Researcher: The target is the bacterial ribonuclease VapC, and the site mixes greasy side chains with acidic ones. How does a small helical binder cover the first kind without stranding the second away from water?

The target sequence is: MILLDTHVLIWALDDDARLGGQARAVLDQAGAAGGVFVSAITPWEIAMLVHKGRLALADDVGAWLETVLALPALRLAALEPAIAVGSVRLPGTLHADPADRIIIATARHLGSSLLTADRAILDYGDAGHVRVIDASR

The 66-residue starting binder is: SLVKLLKSGVKVYRTLRKRGVSPEDSSKAQAAFEEETEGVDDEDELEEVFQAILAELERRRAAEAQ

Computed backbone of the complex, before any changes:
Amino acid sequence: MILLDTHVLIWALDDDARLGGQARAVLDQAGAAGGVFVSAITPWEIAMLVHKGRLALADDVGAWLETVLALPALRLAALEPAIAVGSVRLPGTLHADPADRIIIATARHLGSSLLTADRAILDYGDAGHVRVIDASR
Amino acid sequence: SLVKLLKSGVKVYRTLRKRGVSPEDSSKAQAAFEEETEGVDDEDELEEVFQAILAELERRRAAEAQ
Repeated sequence: MILLDTHVLIWALDDDARLGGQARAVLDQAGAAGGVFVSAITPWEIAMLVHKGRLALADDVGAWLETVLALPALRLAALEPAIAVGSVRLPGTLHADPADRIIIATARHLGSSLLTADRAILDYGDAGHVRVIDASR
Repeated sequence: SLVKLLKSGVKVYRTLRKRGVSPEDSSKAQAAFEEETEGVDDEDELEEVFQAILAELERRRAAEAQ
């Protein structure tokens, strides 16, 4: 069971070379078990990236998100109250924006690994506070 | 490959939505695509399954118009 960081979802949908071969094998295994999750904050992050001109889509972002979230292989993890509270109570030292904190707290709540290439999140995982998998590998 | 299935699944869903197929039926077609292509990595084979889904849609829409 894995949770995708926002950039990993974007890379997977584009078949982006930045998504490493080991990460692709992990995705294949989790997908076969129906265990690939996306945080409910990820749609908001993608909409913000499009709004800021940091991500270009061929389609309206709302229509694009409807398409992506309808994919049976992806499961949306709701932002439950326990996740919201957990995101501000994360142990250890973490310099991360609210969206990253919500994604980390979602992975902890699910008991999943978090697939990411974000160095700060990977370092946080190395400290033992969340299971991480380097998406670039 | 899940990456290829996700990418192809977006193509399936978007194509059907652009042809006026409901969100529910578009999702069903995408799920059928994923089931039919489980373990398939050959892009020509993936395209054949995609085209078979489109052909079935056209047959059903023609029948409904009668």

Modeller: All structures and outcomes here are computed by a model, and no binding is measured. The starting binder has no reliable pose. Each variant is compared with the incumbent, the best design so far.

Researcher: What do L6S and G9D do in the binder's first helix?

Modeller: The pair is predicted to be deleterious. It trades a hydrophobic side chain for a polar one and adds an acid, but neither pose is reliable enough to show a cause.

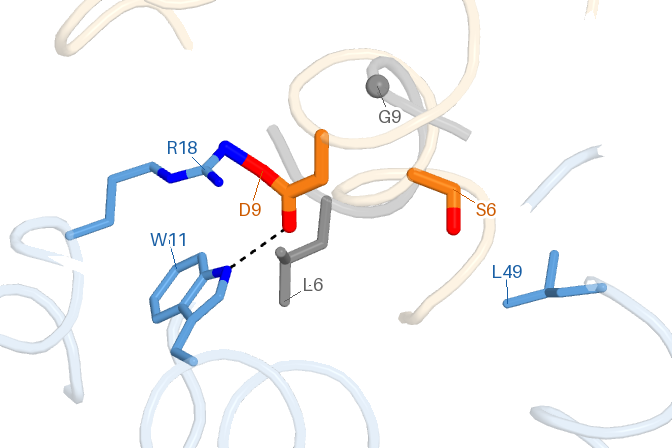
L6S and G9D near target W11, R18 and L49, with the old binder overlaid on the new pose (old side chains gray, new orange, target blue). Each close-up shows one of several predicted models, with close polar atoms joined by dashes; the text goes by what most predictions agree on, which may be fewer bonds.

Researcher: And L5M, in the same helix?

Modeller: That replacement is predicted to be neutral. It swaps similar nonpolar side chains, and the pose stays uncertain.

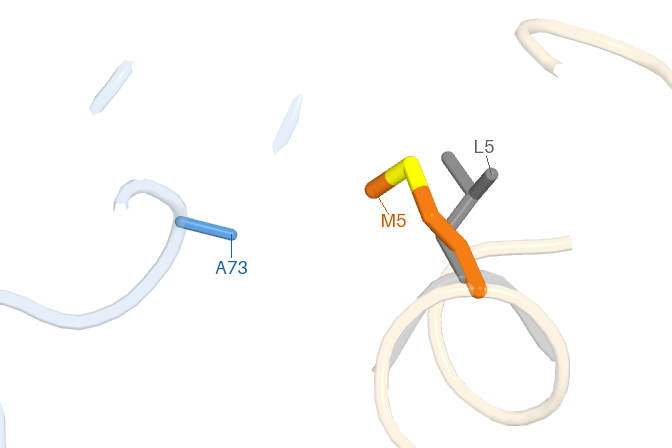
L5M beside target A73.

Researcher: What about L2H, with Q30Y in the second helix?

Modeller: Together they are computed to be unfavorable. Both introduce polar aromatic rings, with no trustworthy contacts to interpret.

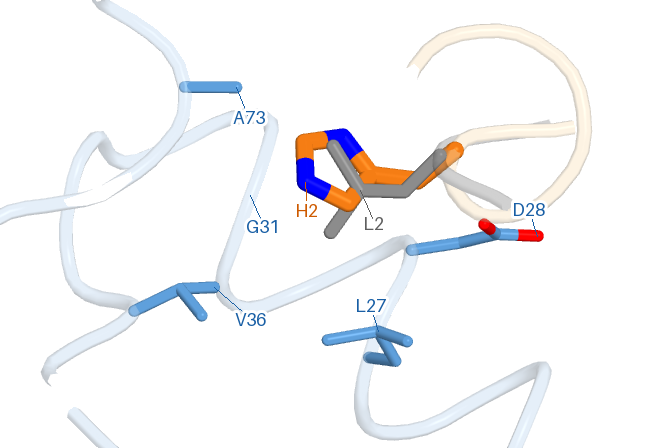
L2H near target L27, D28 and V36.

Researcher: How do L6Y and K7G fare?

Modeller: This variant is predicted to be deleterious. Glycine can weaken a helix, though without a settled pose that is only a guess.

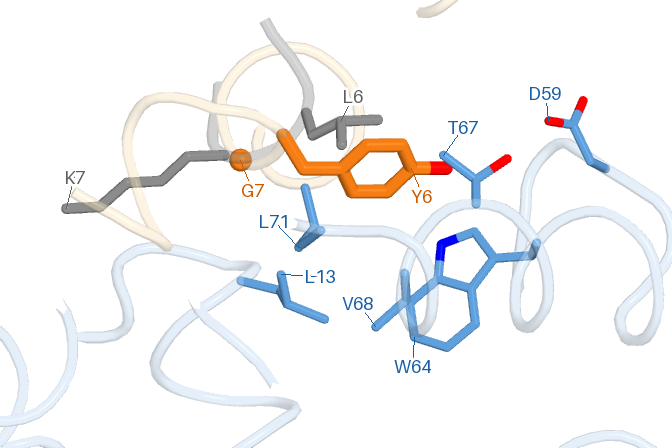
L6Y and K7G near target L13, T67 and L71, with the old binder overlaid on the new pose.

Researcher: And V3N, near the start of the first helix?

Modeller: It is computed to be unfavorable. A small hydrophobic group becomes an amide, and the binder's placement remains unresolved.

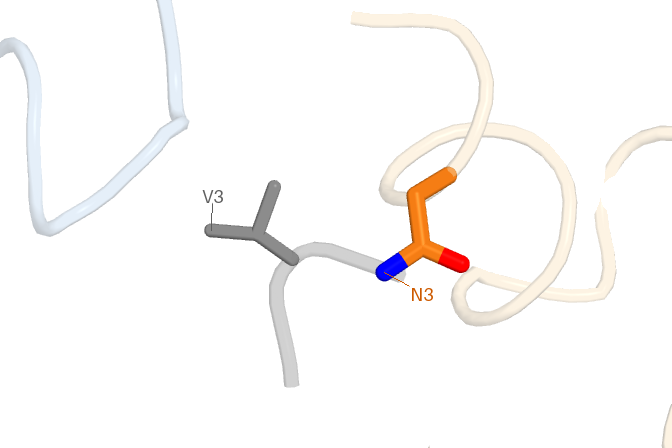
V3N, with the old binder overlaid on the new pose and no target residue close enough to draw.

Researcher: What of L6I and Y13T, plus P23R in the second helix?

Modeller: The combination is predicted to be deleterious. No dependable pose explains it, so the starting design remains the incumbent.

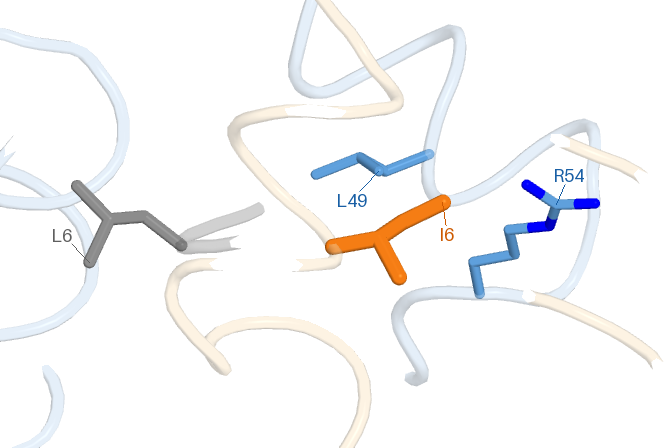
L6I near target L49 and R54, with the old binder overlaid on the new pose.

Researcher: What does Q30V do?

Modeller: It is computed to be strongly favorable and becomes the incumbent. A credible pose appears, with binder V30 resting against P72 in a target loop. Proline's nonpolar ring plausibly suits a compact valine better than glutamine's amide or, perhaps, a bulky tyrosine.

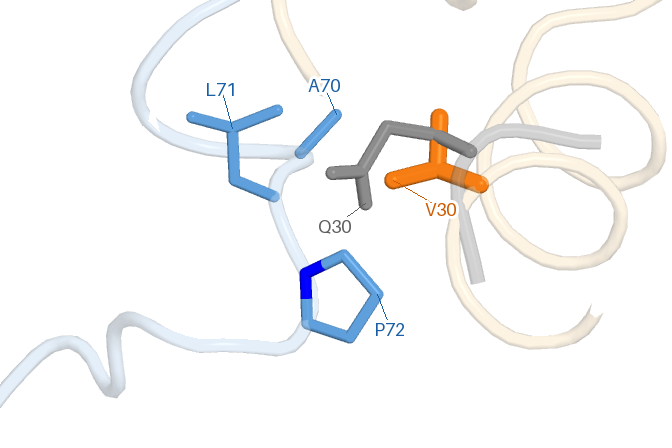
Q30V beside target A70, L71 and P72.

Researcher: How about L2F, L6Y and S27K?

Modeller: They are predicted to be strongly deleterious. Binder F2 keeps leucine's contacts with target L27, V36 and D28, adding G31 and A73. Binder Y6 still touches target L13, L71 and L74 and hydrogen-bonds to the V68 backbone. However, binder K27 lacks serine's hydrogen bond to the target A70 backbone, and binder V30 leaves target P72. The larger side chains may displace the helices.

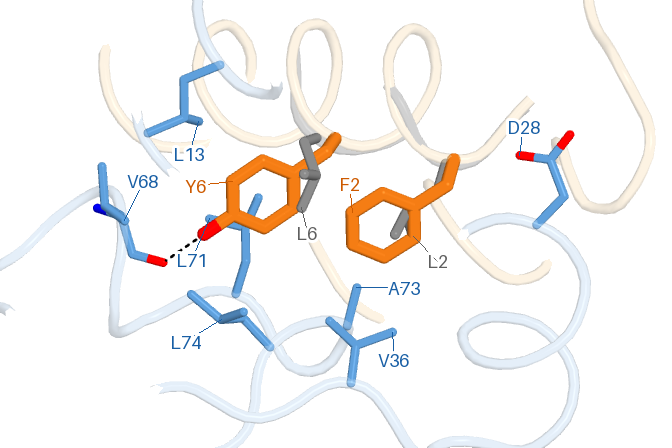
L6Y and L2F among target L13, V36, L71 and L74.

Researcher: And V10A and P23R, with E58L in the third helix?

Modeller: This set is predicted to be beneficial, and all three carry forward. Binder V10 presses on target T67, whereas alanine only grazes L13, T67 and L71. Binder P23 hardly reaches target E66, while arginine forms a salt bridge with it. Position 58 has no lasting target contact either way. Charge pairing or a roomier fit could help, but neither is isolated.

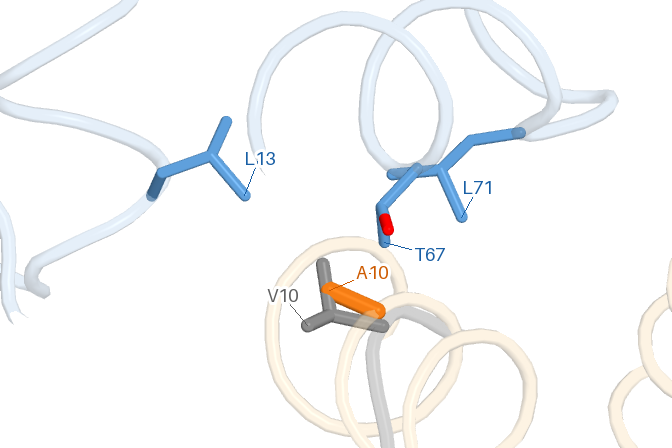
V10A facing target L13, T67 and L71.

Researcher: What happens with G9L and R14I in the first helix?

Modeller: The result is computed to be strongly unfavorable. Binder L9 reaches target P72, where glycine only brushes L71. Binder I14 touches target T67 but gives up arginine's salt bridge to D59, and binder L6 and K7 lose contact with target L13 and D15, respectively. New hydrophobic contacts apparently do not make up for these losses.

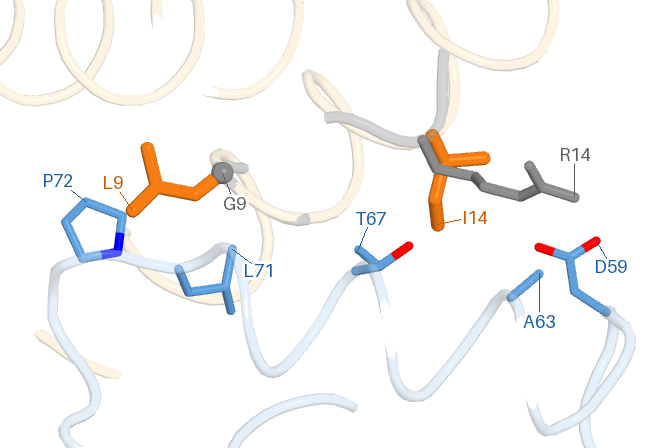
R14I and G9L near target D59, T67 and P72.

Researcher: What about L5M with L57A and A65D?

Modeller: They are predicted to be neutral, so the incumbent stays. Either side chain at binder position 5 just skims target A73, and the two third-helix positions make no persistent target contact.

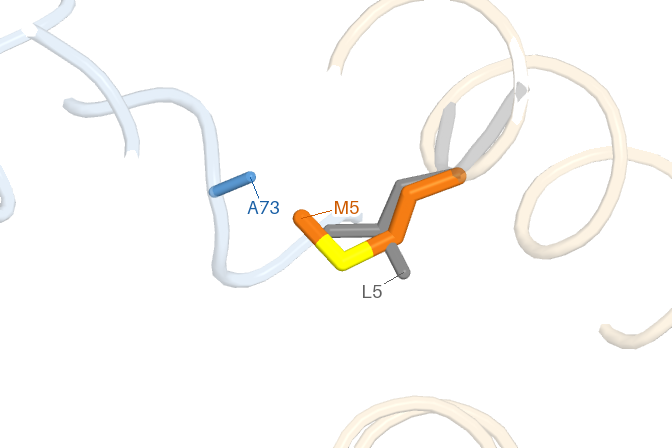
L5M next to target A73.

Researcher: And A10D with R14Q?

Modeller: That pair is predicted to be strongly deleterious, and the pose becomes unreliable. It puts an acid where alanine faces target L13, T67 and L71, and removes the charge that pairs with target D59. Either could be responsible.

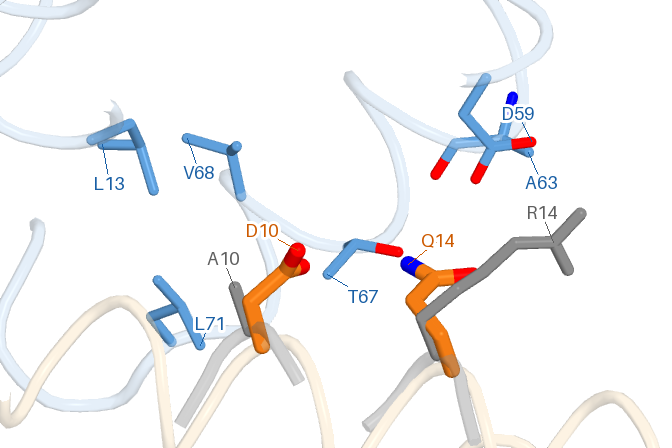
A10D and R14Q near target L13, D59 and L71, with the variant overlaid on the earlier pose.

Researcher: How does L5M fare alongside V12L in the first helix?

Modeller: The pairing is computed to be favorable and becomes the incumbent. Binder position 5 still only skims target A73, and position 12 has no stable target contact. Elsewhere, binder V30 moves from target P72 to L71, binder E34 gains packing and a backbone hydrogen bond at target A73, and binder L6 leaves target L13. The effect looks indirect, perhaps through helix packing, and V12L is never tested alone.

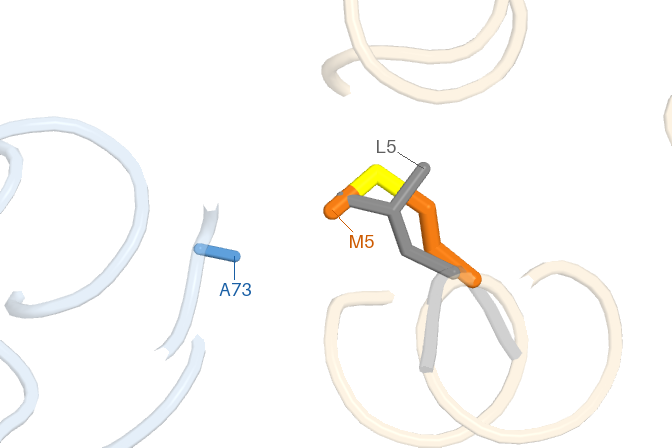
L5M close to target A73.

Researcher: What do V3Q, R23K and E34D do?

Modeller: They are computed to be strongly unfavorable. Binder Q3 trades valine's contact with target D15 for L19 and a hydrogen bond to R24. Binder K23 preserves the salt bridge to target E66. The shorter binder D34 keeps target P72 but loses A73 and its hydrogen bond, while binder V30 and K7 lose target L71 and D14, respectively. Lost reach at position 34 is one plausible cause.

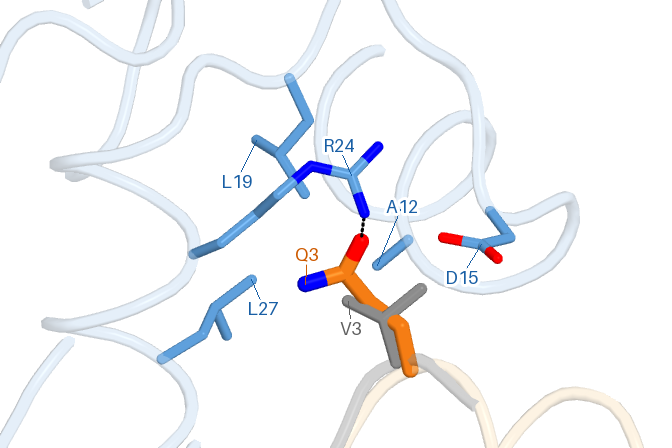
V3Q among target A12, D15, L19 and R24.

Researcher: And V3S alone?

Modeller: It is predicted to be neutral and is not kept. Serine retains valine's packing on target A12 and D15 and hydrogen-bonds to both, at the backbone for A12. Binder K4 also comes near the like-charged target R24. That repulsion, or the cost of shedding water, may offset the new bonds.

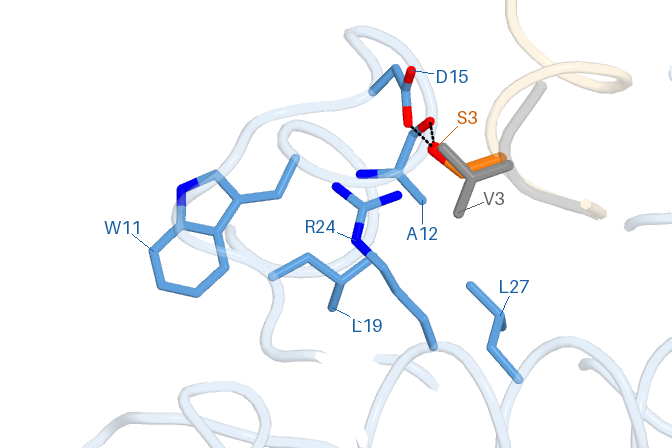
V3S near target A12, D15 and R24.

Researcher: What about R17I in the first helix?

Modeller: This replacement is also predicted to be neutral, leaving the incumbent in place. Arginine's salt bridge to target E66 gives way to a glancing contact. It seems dispensable, possibly because binder R23 pairs with the same acid.

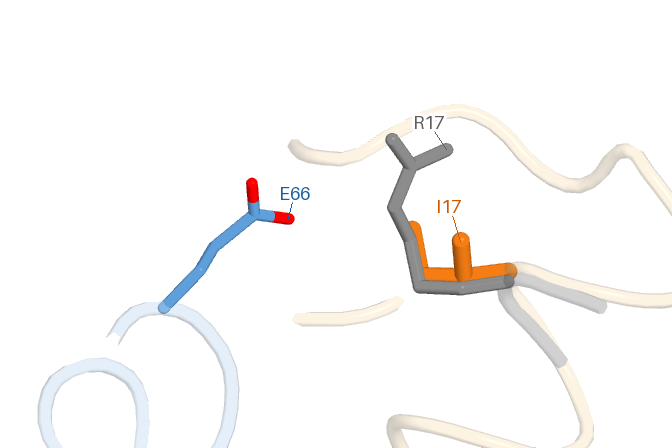
R17I beside target E66.

Researcher: How do L6A, R17V and S27M fare?

Modeller: The trio is predicted to be strongly deleterious, with no reliable pose left. Binder L6 normally covers target L71 and L74, R17 pairs with target E66, and S27 lightly touches target A70. Since isoleucine is tolerated at 17, suspicion falls more on the other two replacements, particularly the loss of leucine's hydrophobic bulk.

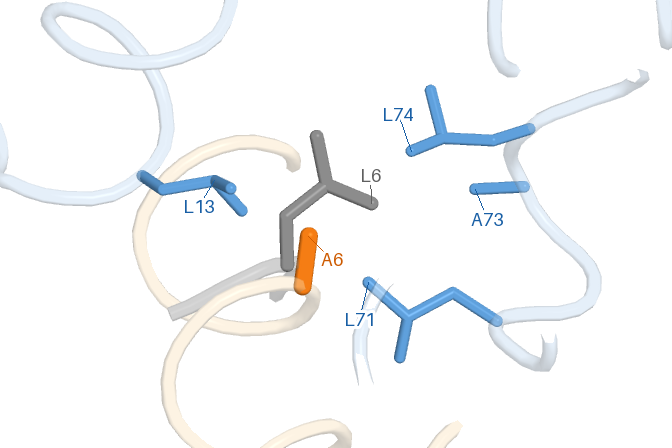
L6A facing target L13, L71 and L74.

Researcher: And A10D by itself?

Modeller: It is computed to be strongly unfavorable. Aspartate sits against target T67, where alanine lightly touches L13, T67 and L71. Burying a charge beside those leucines is probably costly, and this replacement could suffice to explain the result with R14Q.

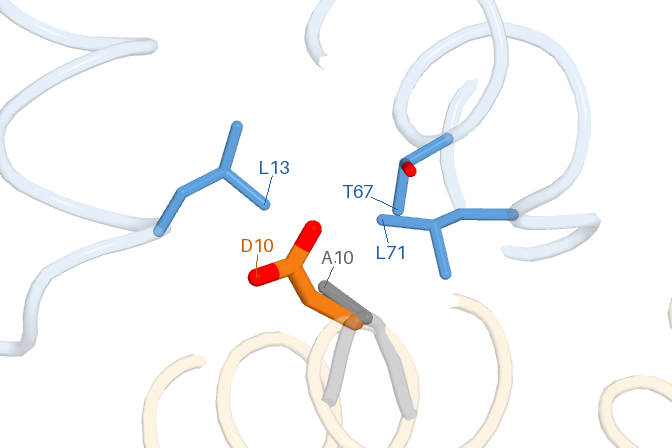
A10D near target L13, T67 and L71.

Researcher: What does A10L do?

Modeller: It is predicted to be strongly deleterious. Leucine packs against target L13, T67, V68 and L71, but binder Y13 loses its packing and hydrogen bond with target E66, and binder V30 loses target L71. The space seems too tight, so even a hydrophobic side chain can wedge neighboring contacts apart.

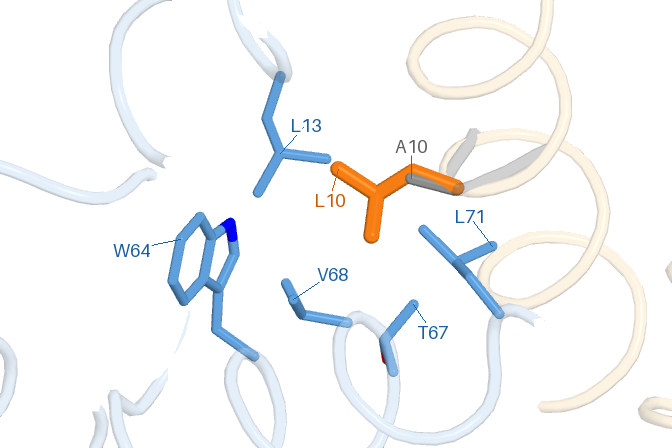
A10L among target L13, T67, V68 and L71.

Researcher: Which design comes out best overall?

Modeller: The one carrying L5M, V10A, V12L, P23R, Q30V and E58L. It is computed to be strongly favorable relative to the start, with a confidently predicted interface.

Its sequence is: SLVKMLKSGAKLYRTLRKRGVSREDSSKAVAAFEEETEGVDDEDELEEVFQAILAELLRRRAAEAQ

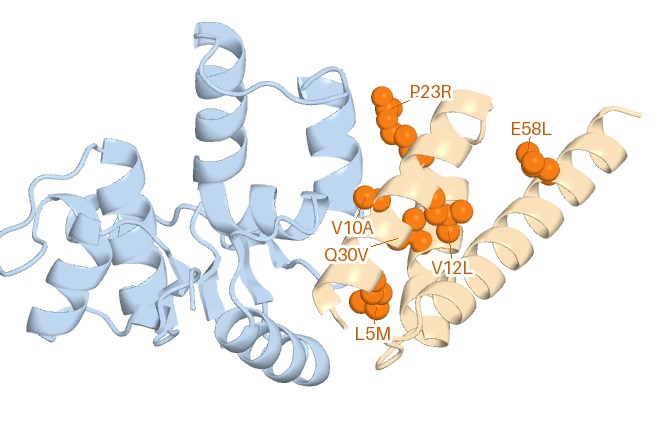
The final complex, with the target pale blue, the binder pale orange and side chains that differ from the start as orange spheres.

Researcher: So what does this target want from a binder?

Modeller: The predictions favor moderately sized hydrophobic side chains at the center: binder L2 on target L27 and G31, and binder L6 and V30 on target L71. Valine at 30 has the clearest support from a single replacement. Position 10 does best small and uncharged, while position 3 accepts valine or serine.

Around that center, they favor binder R14 paired with target D59, binder Y13 and R23 engaging target E66, and binder E34 reaching the target A73 backbone. None of these is tested alone, and the additional salt bridge from binder R17 appears optional.

They argue against aspartate or leucine at binder position 10 and, less certainly, against aromatic bulk at 2 and 6, shrinking 6 or 34, or removing the charge at 14. Extra contacts at one position are a poor trade when they dislodge those of its neighbors.